Side-chain recognition between a nanobody and a Pseudomonas anti-sigma factor antagonist

The target was an anti-sigma factor antagonist from Pseudomonas, with the sequence: MSPMTYFLNDALVVNLDGELDAKSVHDLRPCFEELADAGKSVVLDMSEVSFIDSSGIGAIVFLYKRLVARQFSVSVIGLRPQPRELFMMLRINKTIACHDNLKAFLGRQAHKVAV

The starting nanobody, numbered sequentially along its chain, was: DVQLVESGGGLVQAGGSLRVSCAASGRSINDFNMGWFRQAPGKEREFVAAITASSGLRYYADSVKGRFTISRDSAKNTVYLQMNSLKPEDTAVYYCAAGRDRSIEYIDEPGFYDYWGQGTQVTVSS

Folding the sequences together gives this model.
């Protein structure tokens, strides 16, 4: 099942769920390729994601690199314990903005990291 | 060269559910980005939901997220909009649209859709 997205101001919010592993990333890749060409910044809502591995991280980094090259951003909200630990261990949080929730994201939009 | 016919509209109480359908003929719905729009009296036509031809990614207006679900059945060449937790402000004529342009940047813009149905009335009473 493709993820649900919705428009919020100038961004797309993408609701992810379940596990982001090699199997699910294979099914998600066409969606991320489409999002990379959307012409809008993307917020990945990971509040329902229970697990992520290196394949999932790779997919998110792919999206990030594609959007940043077109001067759009990727942000992540709602990291649960396991995904949060992996982001910190791999220092993904130093590259990709992470916020507790959508409200926190909206309050911090003016502080986007310049590339 | 695709014809779209909506059906399933009607009167429903607030909090209720309704499913509207968009039957396509002439060409496959898989060739198009398929969208639902709605128009209430005195208002501009507004985006409700869309499903893309390429990835099947589903897009929603903020006002309907979590309540409405777009889907498609390729075997029946039909797109559906399942509407749950209906509110009086959901009252409108609902239109199905098909767009040949695969770009998703303007998927919420009615001007980027080439083919339209005649609409089906949904009325939500309080």

All structures and effects on binding were computed, not measured.

The first step combined T52S and R58Y in the nanobody's CDR2. T52 had packed against and hydrogen-bonded to target E34, while R58 had bonded to the backbone at target S2 and T5. The pair was predicted to leave binding essentially unchanged and was not kept. S52 preserved the bond to E34, and nanobody Y59 gained one. Y58 rested against S2 and retained the backbone pairing with T5. A conserved hydroxyl and an intact backbone probably explained the tolerance.

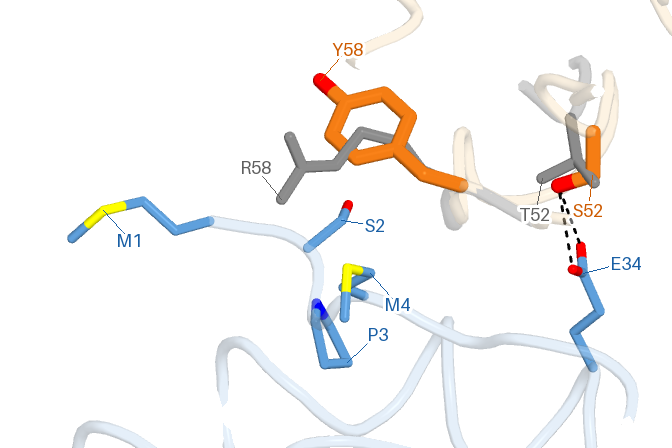
R58Y and T52S with target M1 to M4 and E34; in the close-ups, old side chains are gray, new ones orange and target residues blue. Only one of the repeated predictions is pictured each time, with dashes for its possible hydrogen bonds; the text follows the consensus of the predictions, so the two can differ.

Next came E105R in CDR3, where the glutamate had lain against target G39. Predicted binding was about the same, so the starting sequence remained the working design. The arginine sat near the like charge of target R70 at no evident cost, perhaps because its flexible side chain could reach solvent.

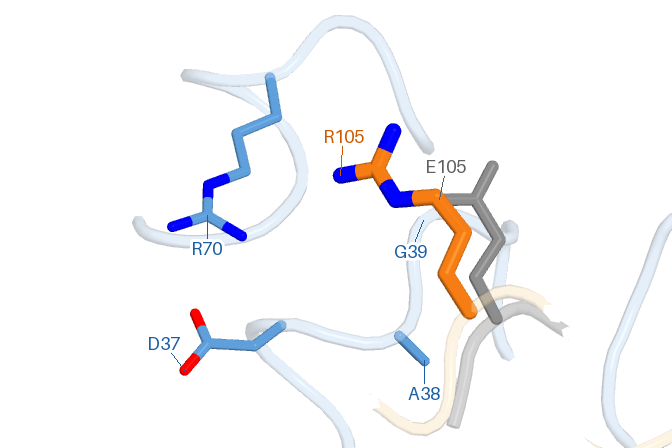
E105R with target D37, A38, G39 and R70.

S54G in CDR2 was then paired with D108E in CDR3. S54 had hydrogen-bonded to target E34, and D108 had packed against target F7. Together the substitutions were predicted to weaken binding sharply and were discarded. No reliable pose emerged. Either the missing hydroxyl or the longer acid beside F7 could have been responsible.

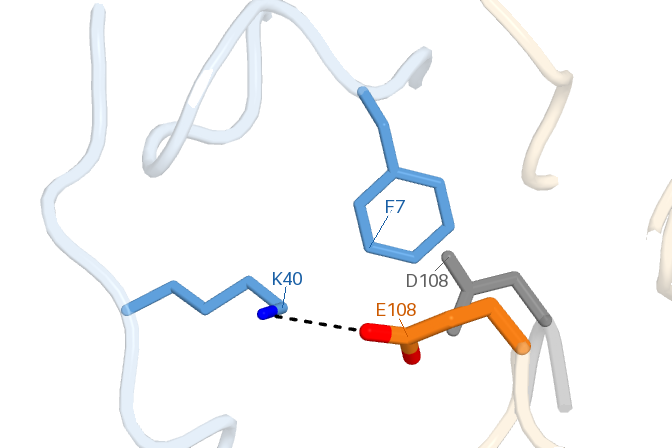
D108E with target F7 and K40.

The following step, I104V, shortened a CDR3 side chain that rested on target E34 and A38. It was predicted to boost binding greatly, and the variant became the working design. Valine touched the same residues, and nanobody Y59 acquired a hydrogen bond to E34. That bond had also appeared in the first step without benefit, so it was unlikely to be the whole explanation. The smaller side chain may have fitted more comfortably against the target helix.

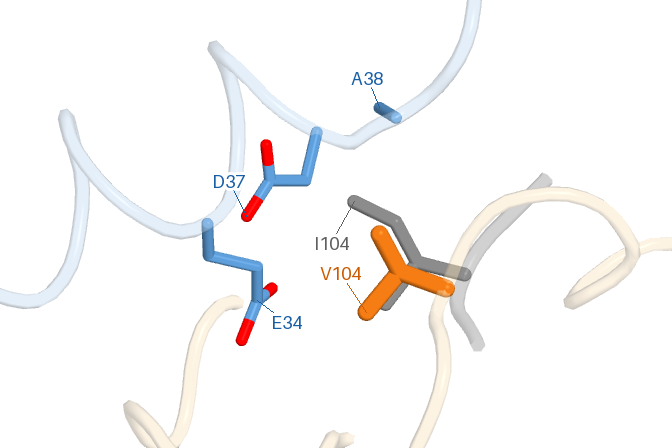
I104V with target E34, D37 and A38.

Y59S removed a CDR2 ring that lay across target T5, F7, L12 and E34 and hydrogen-bonded to the last of these. The substitution was predicted to diminish binding and was dropped. Serine bonded to T5 and still touched F7, but reached neither L12 nor E34. Neighboring contacts shifted, and nanobody S54 lost its own bond to E34. Tyrosine appeared to bridge the target's strands and helix in a way that a short side chain could not.

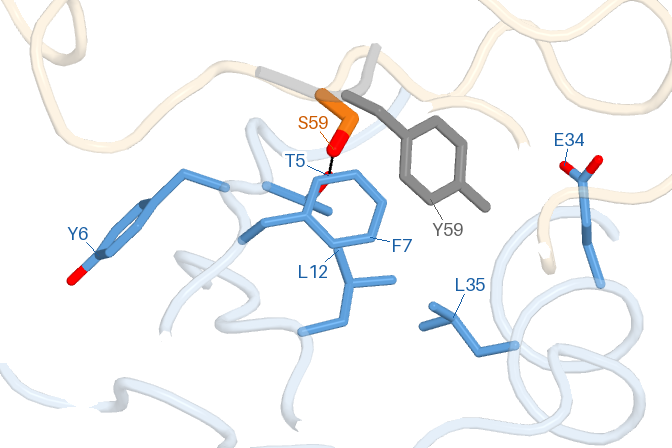
Y59S with target T5, Y6, F7, L12, E34 and L35.

E105R was then revisited alongside R58K. In the working design, E105 packed against target A38 and G39 and formed a salt bridge with R70, while R58 paired through its backbone with target T5. The combination was predicted to strengthen binding and was carried forward. K58 kept the backbone pairing, and nanobody Y59 extended its packing to target L35, although S55 and L57 loosened their contact with target E34. R105 exchanged the salt bridge for a like-charge approach to R70, so the contacts did not readily explain the gain. E105R alone had been neutral in the earlier background, and neither substitution could be credited separately here.

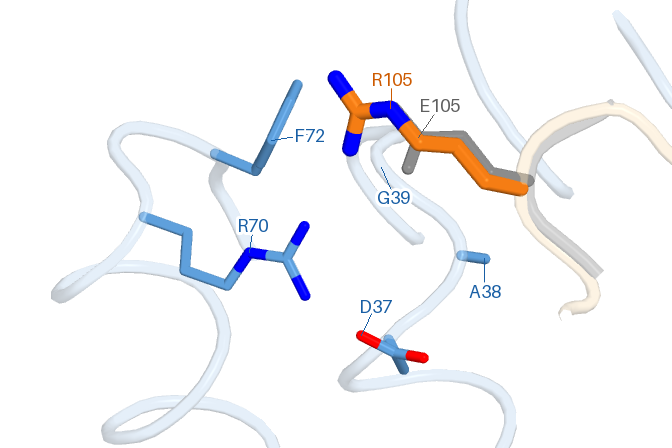
E105R with target D37, A38, G39, R70 and F72.

R105I replaced that arginine, still close to target R70, with a branched hydrocarbon. Predicted binding fell steeply, and arginine was retained. The model found no convincing pose. Since both glutamate and arginine had been accommodated, the position may have suited a flexible polar side chain more than any particular charge.

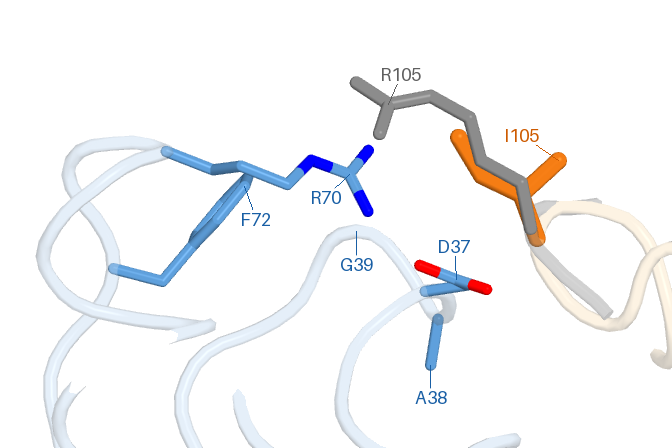
R105I with target D37, A38, G39, R70 and F72.

Another step introduced S54R and E109R. S54 hydrogen-bonded to target E34, whereas E109 in CDR3 had no persistent target contact. This pair was predicted to weaken binding and was set aside. R54 packed against E34 and formed a salt bridge with target D37, and R109 stayed unengaged. However, nanobody Y59 lost its hold on E34 and L35. The new ion pair may not have repaid that disruption, though an indirect effect of E109R could not be excluded.

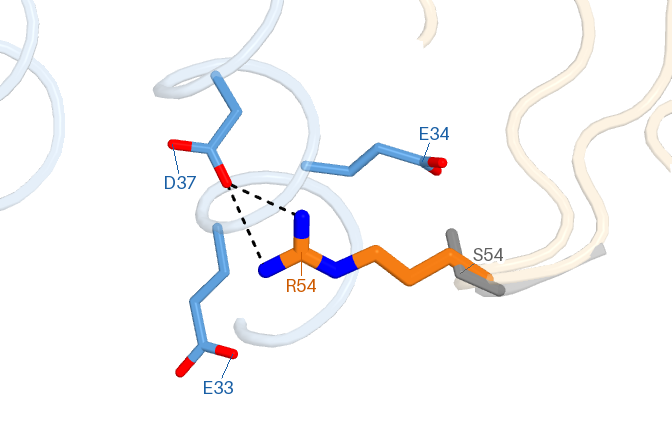
S54R with target E33, E34 and D37.

K58L was combined with V104H. The lysine paired with the backbone of target T5, and the valine packed against target E34 and A38. A large loss of binding was predicted, and neither substitution was adopted. No dependable complex was obtained. Crowding by histidine would fit the earlier preference for valine over isoleucine, but the leucine might also have contributed.

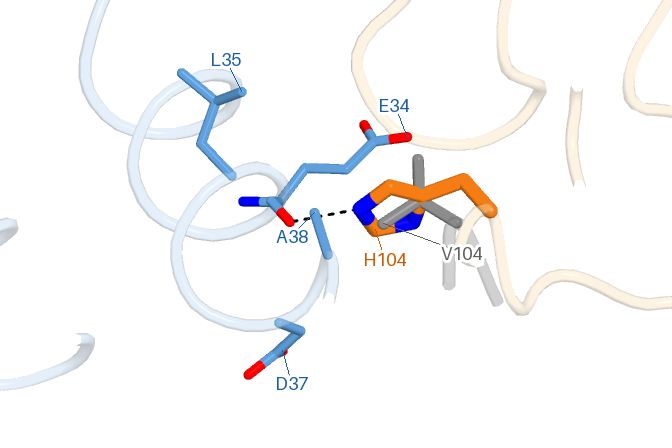
V104H with target E34, L35, D37 and A38.

R105P and F112R followed, both in CDR3. R105 lay near target R70, and F112 made no lasting contact with the target. The substitutions were predicted to diminish binding, leaving the working design as it was. Proline packed against target A38, R112 found no steady partner, and nanobody Y59 lost target L35, while S55 and L57 regained contacts with target E34. Either substitution could have altered the loop, proline by restricting its backbone or arginine by displacing an aromatic support.

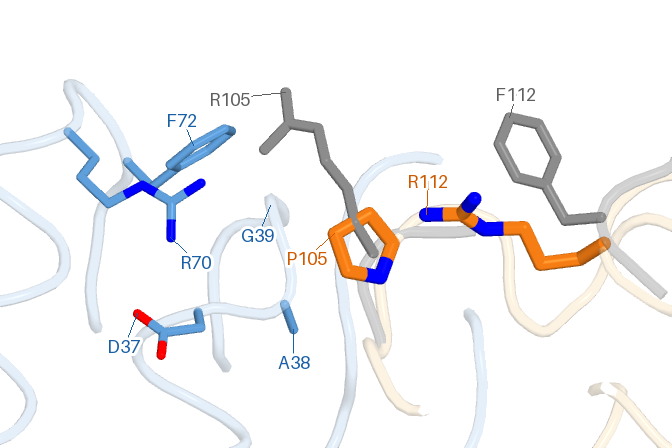
R105P and F112R with target D37, A38, G39, R70 and F72.

I107G removed a CDR3 side chain that packed against target F7. This was predicted to weaken binding severely, and isoleucine stayed. The variant had no well-defined pose. Glycine probably both uncovered the aromatic ring and made the loop more flexible.

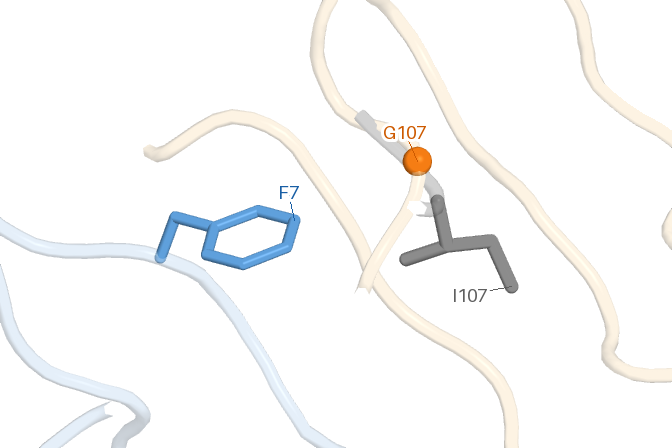
I107G with target F7.

In CDR1, D31S changed a residue with no steady target contact. It was predicted to have little effect on binding and was not taken up. Serine was equally unengaged, consistent with a position outside the interface.

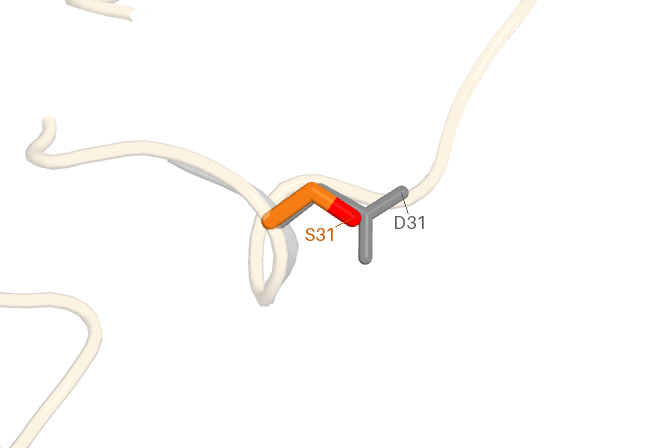
D31S, with no target residue near enough to be drawn.

S103D placed an acid at a CDR3 position that only grazed target D37. Binding was predicted to weaken, so serine was kept. The aspartate made no stable contact, and nanobody Y59 no longer packed against target E34 or L35, although L57 regained E34. Repulsion from the acidic face of the helix was a plausible cause.

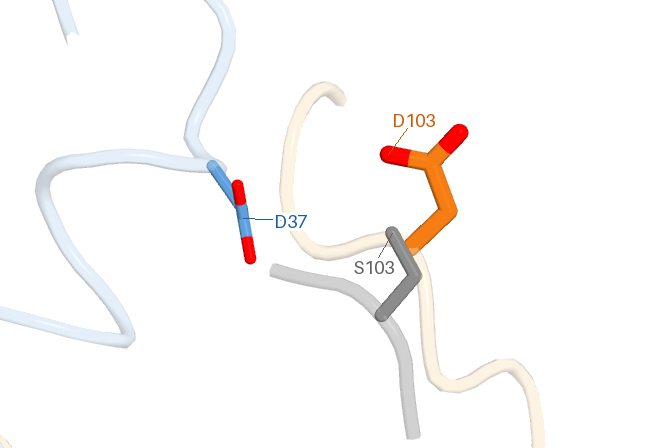
S103D with target D37.

L57I rearranged a CDR2 side chain nestled among target P3, C31 and L35. Though chemically conservative, it was predicted to diminish binding drastically and was rejected. No credible pose was found. Branching nearer the backbone may have spoiled the fit in this nonpolar patch.

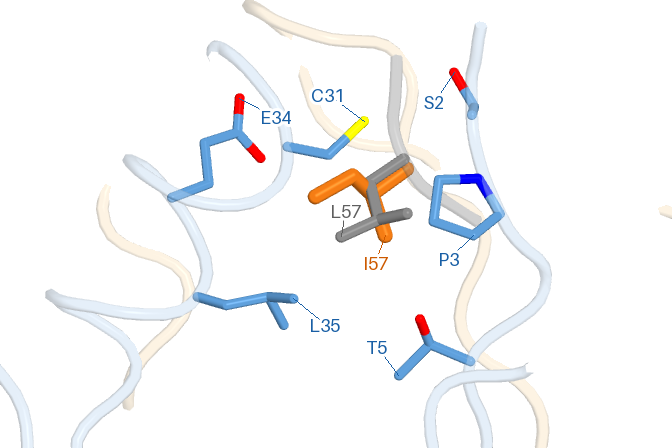
L57I with target S2, P3, T5, C31, E34 and L35.

S54T and L57E together altered the serine bonded to target E34 and the leucine against target P3, C31 and L35. Predicted binding was much weaker, and the pair was not retained. Again the pose was unresolved. A carboxylate in a nonpolar site near E34 would probably be costly, but the effect of the threonine was not isolated.

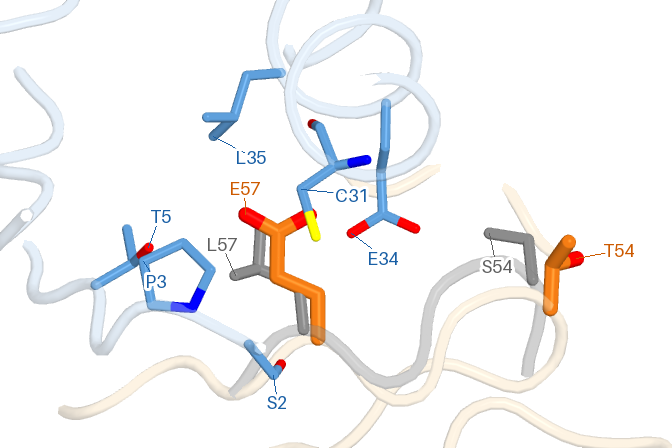
L57E and S54T, laid onto the working design's pose, with target S2, P3, T5, C31, E34 and L35.

The best design carried R58K, I104V and E105R. It was predicted to bind far more strongly than the start, with moderate confidence in the modelled interface. Its sequence was: DVQLVESGGGLVQAGGSLRVSCAASGRSINDFNMGWFRQAPGKEREFVAAITASSGLKYYADSVKGRFTISRDSAKNTVYLQMNSLKPEDTAVYYCAAGRDRSVRYIDEPGFYDYWGQGTQVTVSS

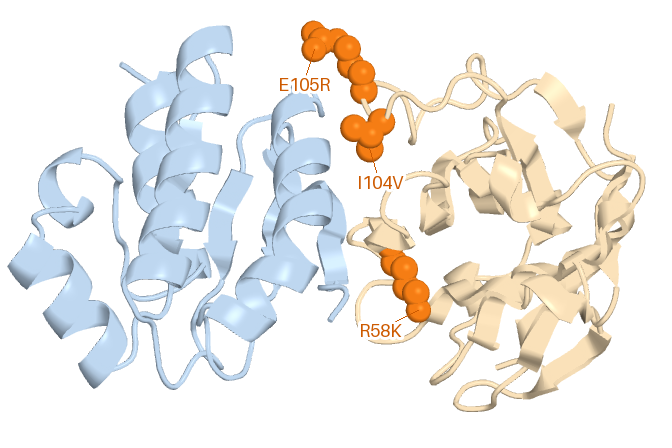
The final complex, with the target pale blue, the nanobody pale orange and the substituted side chains as orange spheres.

Overall, the predictions favored a binder that spanned the target's N-terminal strand and the helix bearing E34. Nanobody K58 and Y60 paired with the strand's backbone, and K65 bonded to target Y6. Nanobody F47, Y59, I107 and D108 surrounded target F7, with the ring at 59 and the hydrophobic side chain at 107 both worth preserving. Small hydroxyl side chains at nanobody positions 52, 54 and 55 served target E34. Leucine suited position 57, compact valine suited 104, and a long polar residue of either charge was accommodated at 105. The predictions argued against truncating Y59 or I107, placing isoleucine at 57 or 105, and adding an acid at 103 near target D37. Bulk at 104 and charge at 57 also looked unfavorable, although each was tested only alongside another substitution.